# A nanobody against an endospore appendage protein

The starting design is a nanobody that rests all three binding loops (CDRs) on the strands and adjoining loops of its target, an endospore appendages core domain-containing protein. All structures and effects on binding here are computed predictions, not measurements.

Target: MENYSANLSCCANSQKNIVQDKVCINWTASAAPAIIYADNIAQDIYASGYLKVDTGTGPVTLVFYSGGIGGTAVETITVATGSGASFTVRRFDTVTILGTASAETGEFCMTIRYTLI

Starting design: EVQLVESGGGVVQPGGSLRLSCAASGFTFSNRVMYWYRQAAGIERELIARIVNDDNKYYVDSVKGRFTISRDNSENTMYLQMNSLRAEDTGLYYCAKLRPNPESPEDLYIWGQGTLVTVSS

Backbone model:
Amino acid sequence: MENYSANLSCCANSQKNIVQDKVCINWTASAAPAIIYADNIAQDIYASGYLKVDTGTGPVTLVFYSGGIGGTAVETITVATGSGASFTVRRFDTVTILGTASAETGEFCMTIRYTLI
Amino acid sequence: EVQLVESGGGVVQPGGSLRLSCAASGFTFSNRVMYWYRQAAGIERELIARIVNDDNKYYVDSVKGRFTISRDNSENTMYLQMNSLRAEDTGLYYCAKLRPNPESPEDLYIWGQGTLVTVSS
């Protein structure tokens, strides 16, 4: 692992303008869509994270959009109550959450990466 | 231009059935989340059904078991099959999709013009 590490640290440090932001919220869902993340900075986002559904009837669905909430759904993830799911998603700018009338609750966290120009 | 056109409304007796259609144009219909709302007189619009895909549908409790939402991506059409209709189902039925760049909370959806369902004896 030492030789792998040396190669990366030499070249990557001077050429990276990559930001890593962690976003975590506790959310409440409903049958109507709610925005839980909206990008105001960069277009090319790479993110890894999780959704955990704590209470309610479920299931809960995340929809990741490119081009706003009415744009292209690039990923859709459905999670039952009492469960969680992790994800890796690219090229999105908006995340919405869809639940039921039971007002589900849970946790959403992701680490996003983007380049400053 | 995005357009949603509802059809299939009418007058029926209690216990009857109707099938509503929502013809969509001006956007890629496949895998978009689509919604049915209804509005009774003097009440705000109520979400009654939502479809993400064939395995992910939501119904409000008052219609669960009686109404079925479906979609035909080859025809760009969403349906609402309404069975065992009751007087309280009377109202104007709208289909909707999310608007890409809403300017206000009231501008969240693109709506059809609605189709009237009247349930009376």

Numbering is sequential along each chain, and residues are the binder's unless assigned to the target. In CDR2, Arg50 hydrogen-bonds to the backbone of target Ala31 and Gly99 and lies against target Leu98, while Asn56 bonds to target Thr61 and Thr78. Arg32 in CDR1 reaches target Gly70 and Gly71, and CDR3 covers target Pro33 and Ile69.

## Around the target's strands

Problem: Would Asn31Ile, Arg50Ala and Asn56Gln together tighten or loosen the grip on the target?

Solution: Loosen it greatly, the prediction says, with no reliable placement for the binder. Alanine cannot make Arg50's hydrogen bonds, and glutamine may overreach the target threonines. Asn31 only grazes target Ala73, making it a less likely culprit, but the effects cannot be separated.

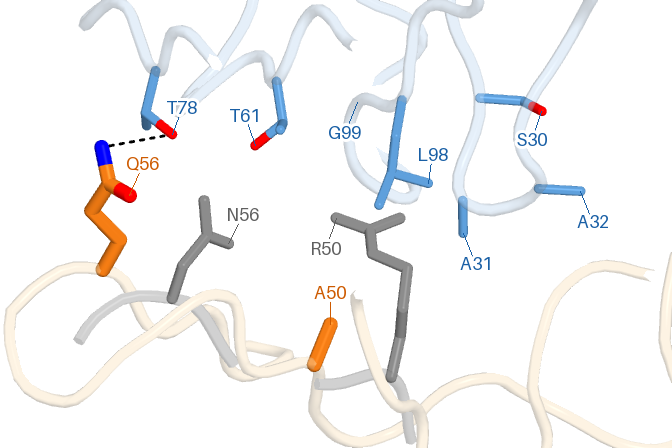
Asn56Gln and Arg50Ala near target Ala31, Thr61, Thr78 and Gly99, with old side chains gray, new ones orange and target residues blue. These views use one predicted model apiece and draw its polar contacts as dashes; the text follows the consensus of the predictions, so the two can differ.

Problem: True or false: with Val33Met and Leu98Trp, the nanobody binds less well than the working design.

Solution: True; predicted binding is far weaker, and no convincing complex forms. Val33 lightly touches target Val63, Tyr65 and Leu98, while the binder's Leu98 sits against target Pro33 and Ile69. Both replacements are larger and may crowd these surfaces.

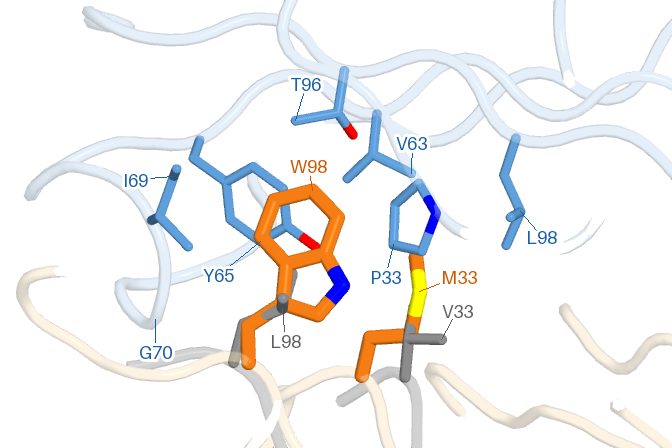
Leu98Trp and Val33Met near target Pro33, Val63, Tyr65 and Ile69.

Problem: Is the Phe29Val variant a stronger binder than the working design?

Solution: Yes, it is predicted to be stronger and becomes the working design. Neither side chain keeps contact with the target, so the smaller one presumably lets CDR1 settle differently. Arg32 gains a hydrogen bond to target Thr72, Lys97 gains one to the backbone of target Gly70, and Val33 meets target Val63, although Tyr109 leaves target Pro33.

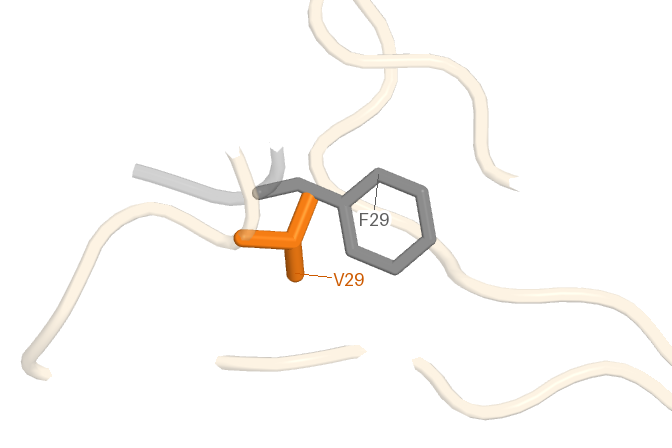
Phe29Val, with no target residue close enough to show.

## CDR3 and the periphery

Problem: Does binding survive Leu98Gly intact?

Solution: No, modelled binding weakens sharply, and the binder's placement becomes uncertain. Glycine removes the side chain lying on target Pro33 and Ile69, and may also make this version of CDR3 too flexible.

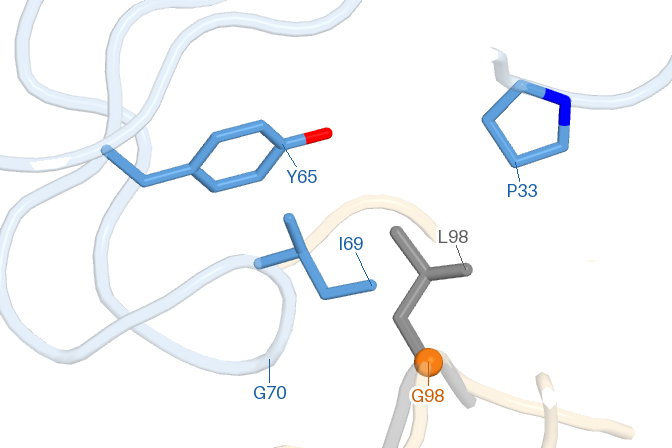
Leu98Gly beside target Pro33, Tyr65, Ile69 and Gly70.

Problem: If the working design acquires Leu98Asp, which way does binding move?

Solution: Probably nowhere; the prediction stays flat, and leucine remains. Aspartate still touches target Ile69 but not target Pro33, which Tyr109 picks up, perhaps in compensation. Arg32's bond to target Thr72 and Val33's contact with target Tyr65 disappear.

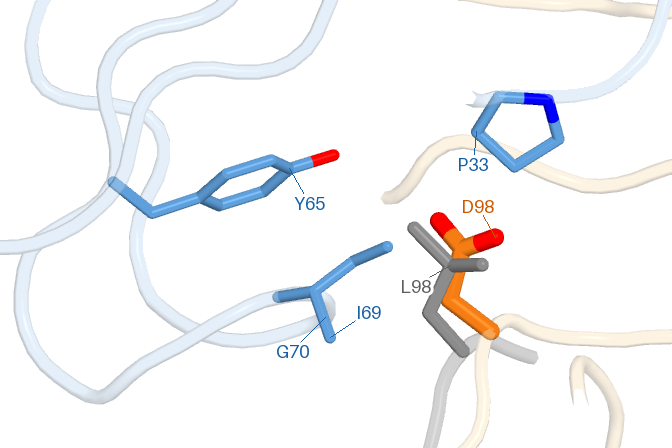
Leu98Asp beside target Pro33 and Ile69.

Problem: What outcome would you anticipate from Asp55Glu?

Solution: Essentially no predicted change, and it is not kept. The mutation preserves the charge, and neither residue steadily touches the target.

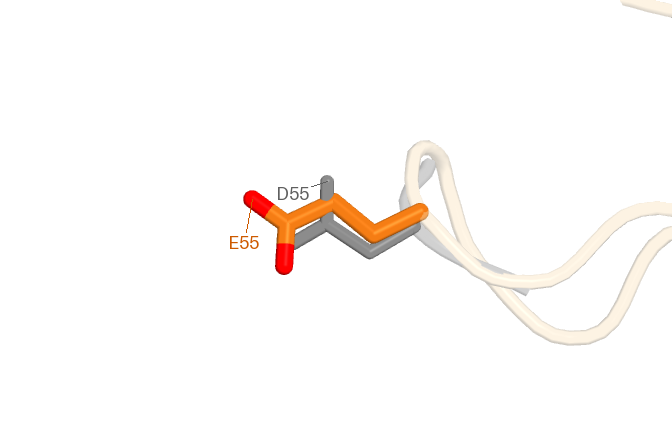
Asp55Glu, with no target residue close enough to show.

Problem: Would Leu98Trp alone tighten or loosen the grip?

Solution: It is expected to loosen it greatly. Tryptophan still meets target Pro33 and Ile69, but Lys97 loses its bond to target Gly70 and Pro102 leaves target Ile69. The bulky ring plausibly displaces the rest of CDR3.

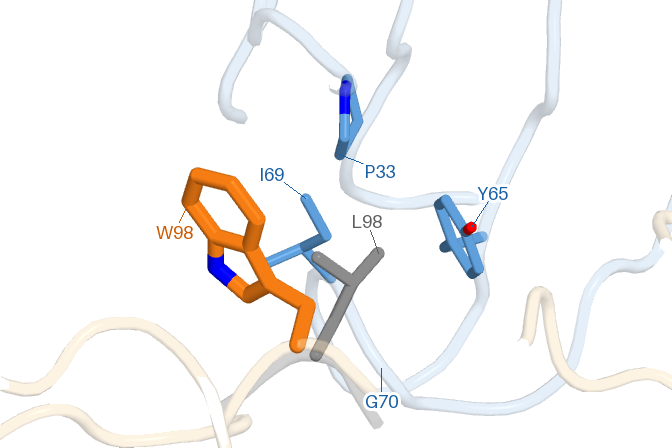
Leu98Trp beside target Pro33, Ile69 and Gly70.

## CDR2 and its neighbors

Problem: True or false: Arg32Ser, Arg50Met and Asn53Ser together reduce binding.

Solution: True, by a wide predicted margin, with no dependable binding arrangement. Methionine offers greasy length but cannot replace Arg50's hydrogen bonds. Serine probably falls short of Arg32's partners, target Gly70 to Thr72, while Asn53 has only a faint contact with target Thr76 to lose. Any of them may contribute.

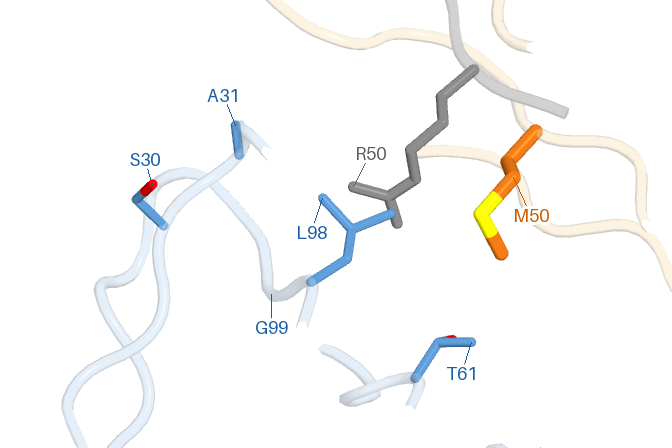
Arg50Met near target Ala31, Leu98 and Gly99.

Problem: Is the variant with Asn31Tyr, Tyr58Phe and Leu108Asn a stronger binder?

Solution: No, it is computed to be much weaker. Position 31 keeps its backbone bond with target Ala73. Phe58 still lies on target Ala31 and Thr100 but, lacking a hydroxyl, loses the bond to the backbone of target Ala101. Polar Asn108 gives up leucine's contact with target Pro33, and Pro102 leaves target Ile69.

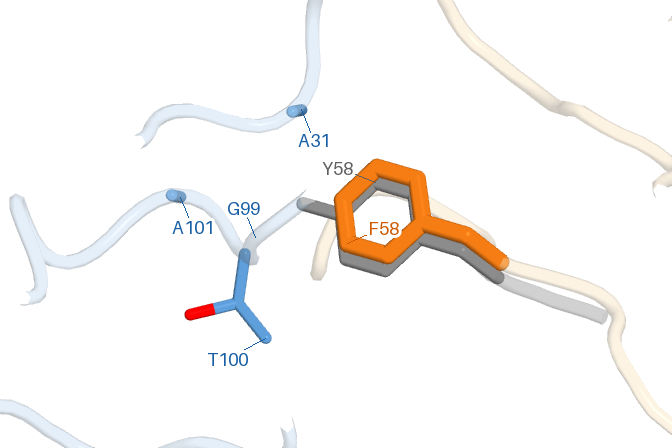
Tyr58Phe near target Ala31, Thr100 and Ala101.

Problem: Does binding survive Tyr58Phe, Leu98Gly and Glu103Leu intact?

Solution: Yes, and it is predicted to improve, so all three carry forward. Phe58 again loses its hydrogen bond, Gly98 only brushes target Ile69 and Gly70, and position 103 has no lasting contact before or after. Tyr109 regains target Pro33, while Val33 leaves target Val63. These contacts do not explain the gain, but Leu98Gly, so damaging alone, evidently depends on its company.

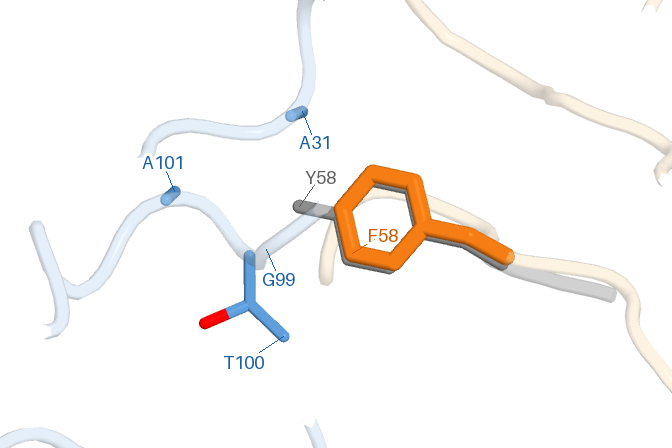
Tyr58Phe beside target Ala31, Gly99, Thr100 and Ala101.

Problem: If the working design acquires Arg50Val and Pro100Thr, which way does binding move?

Solution: Steeply downward in the prediction, which finds no trustworthy fit. Pro100 merely skims target Gly67 and Gly68, though it may stiffen CDR3. Losing Arg50's bonds to the target backbone seems the likelier cause.

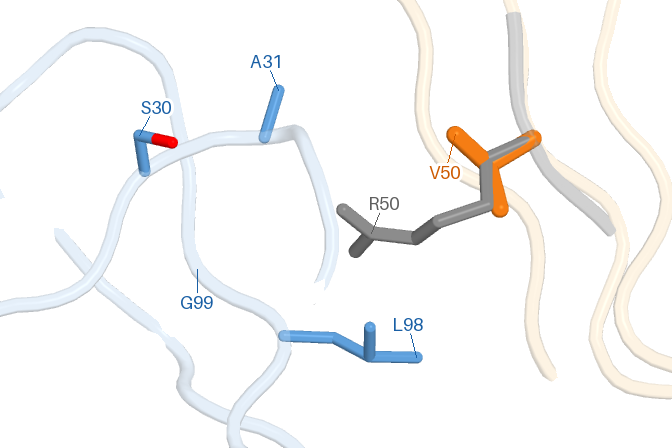
Arg50Val near target Ala31, Leu98 and Gly99.

## The target's glycine-rich loop and Pro33

Problem: What would you anticipate from Arg32Gln with Asn56Asp?

Solution: Little change in computed binding, and neither is kept. Asp56 preserves the bonds to target Thr61 and Thr78, whose hydroxyls suit either an amide or a carboxylate. Gln32 bonds to the backbone of target Gly71 in place of arginine's broader contacts, and Arg99 gains a backbone bond with target Gly70.

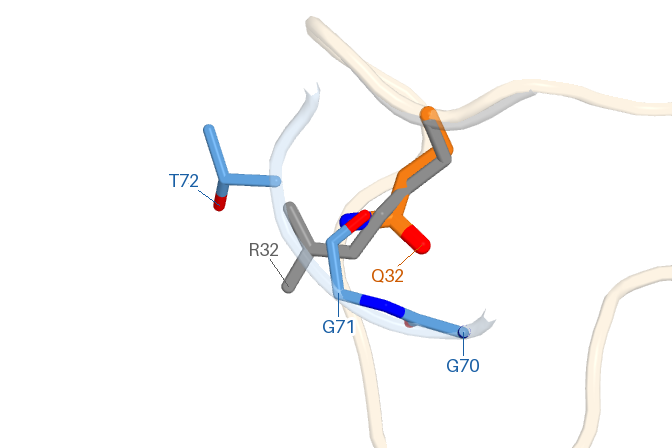
Arg32Gln beside target Gly70, Gly71 and Thr72.

Problem: Would Tyr35Met and Arg99Glu tighten or loosen the grip?

Solution: Neither, by prediction, so the working design stands. Methionine covers target Pro33 as tyrosine does, and position 99 hardly meets the target with either charge. Leu47 adds target Ala32, and Tyr109 trades packing on target Pro33 for a bond to its backbone.

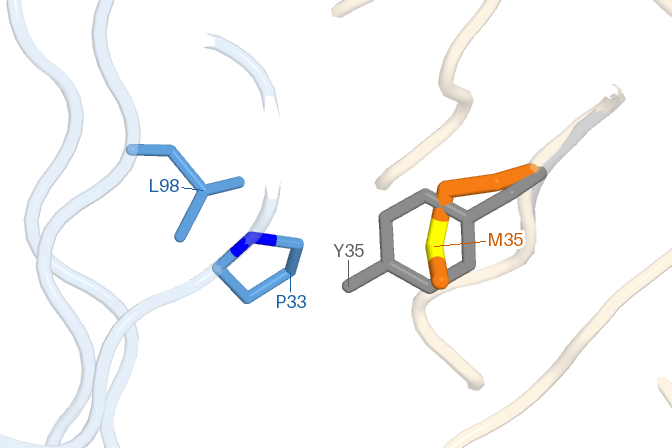
Tyr35Met beside target Pro33 and Leu98.

Problem: True or false: with Arg32Val and Phe58Tyr, the nanobody binds less well.

Solution: False; it is predicted to bind better, and both are kept. Val32 surrenders arginine's hydrogen bonds, and Tyr58 rests on target Ala31 and Thr100 without recovering its earlier bond. Leu47 now packs against target Ala32 and Lys97 against target Gly70, suggesting a snugger fit that cannot be credited to either mutation alone.

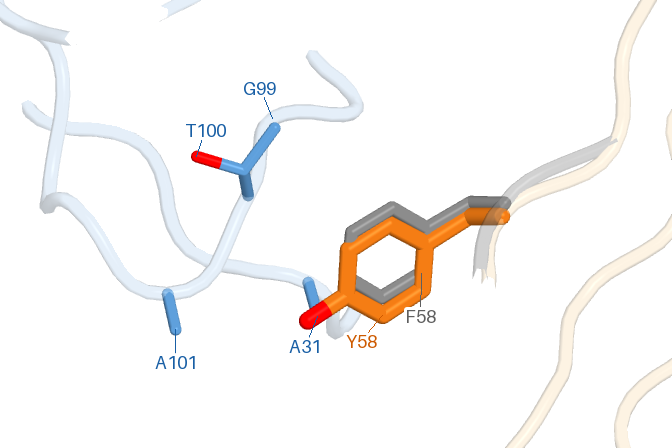
Phe58Tyr near target Ala31 and Thr100.

Problem: Is the Leu108Asp variant a stronger binder?

Solution: No, modelled binding is weaker. Leucine covers target Pro33 and Ile69, whereas aspartate only grazes the isoleucine, which Pro102 also releases. A charged group probably suits this nonpolar patch poorly.

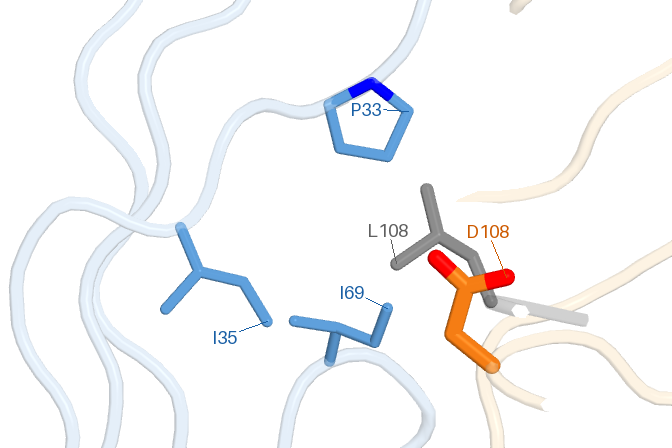
Leu108Asp near target Pro33, Ile35 and Ile69.

## Near target Tyr65 and Leu98

Problem: Does binding survive Val33Trp intact?

Solution: No, predicted binding falls drastically, leaving no credible complex. Valine fits against target Tyr65, where there is presumably too little room for tryptophan.

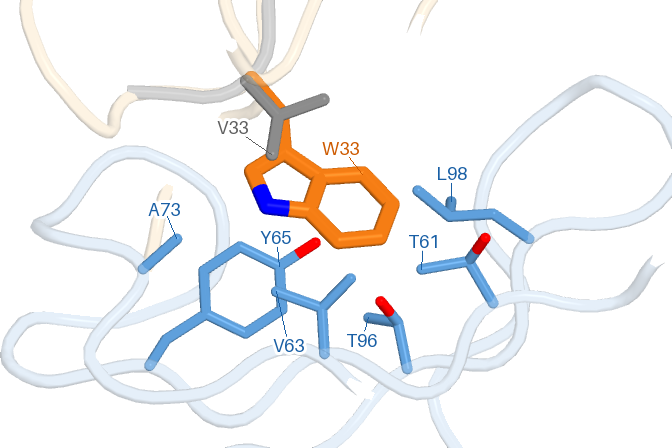
Val33Trp near target Val63, Tyr65 and Leu98.

Problem: If the working design acquires Gly98Asp, which way does binding move?

Solution: Downward, the prediction suggests. Aspartate makes firmer contact with target Ile69, but Lys97 stops packing on target Gly70, Leu47 leaves target Ala32, and Val33 shifts from target Tyr65 to target Leu98. A residue tolerated earlier seems to unsettle the present fit.

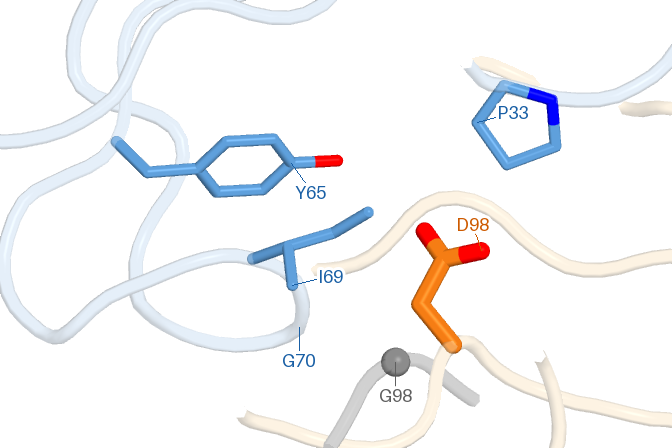
Gly98Asp beside target Tyr65, Ile69 and Gly70.

Problem: What would you anticipate from Arg50Ser?

Solution: A large decline in predicted binding. Serine keeps none of arginine's contacts. Leu47 slides from target Ala31 and Ala32 to target Pro33 and Leu98, and Asn56 loses its bond to target Thr61 while meeting target Thr76. This lone mutation supports reading Arg50 as an anchor.

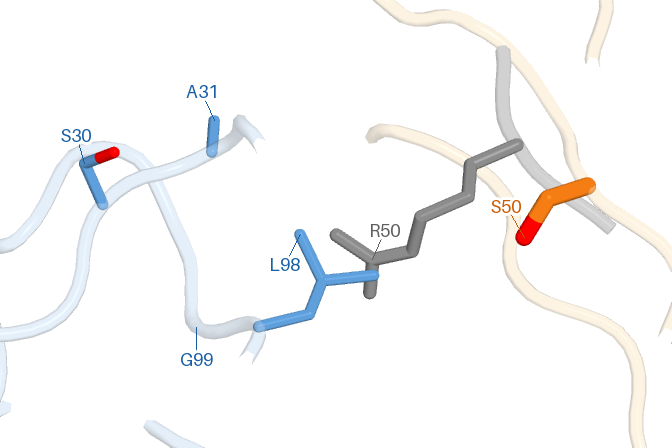
Arg50Ser near target Ala31, Leu98 and Gly99.

## The whole interface

The best design carries Phe29Val, Arg32Val, Leu98Gly and Glu103Leu, and is predicted to bind far better than the start.

Final design: EVQLVESGGGVVQPGGSLRLSCAASGFTVSNVVMYWYRQAAGIERELIARIVNDDNKYYVDSVKGRFTISRDNSENTMYLQMNSLRAEDTGLYYCAKGRPNPLSPEDLYIWGQGTLVTVSS

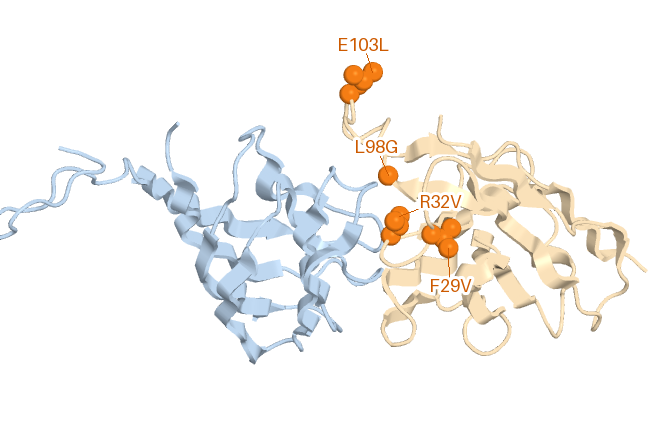
The final complex, with the target pale blue, the binder pale orange and the changed side chains as orange spheres.

The predictions favor arginine at position 50 to reach the target backbone, a short hydrogen-bonding residue at 56 for the target threonines, and an aromatic ring at 58. They favor compact valine at 33, Leu47 against target Ala31 and Ala32, Lys97 on target Gly70, and nonpolar cover for target Pro33 and Ile69 from Tyr35, Pro102, Leu108 and Tyr109. Valine at 29 appears to help indirectly, position 32 needs no arginine, and glycine at 98 is favored only alongside other changes. They argue against replacing Arg50, putting tryptophan at 33 or 98, and making position 108 polar.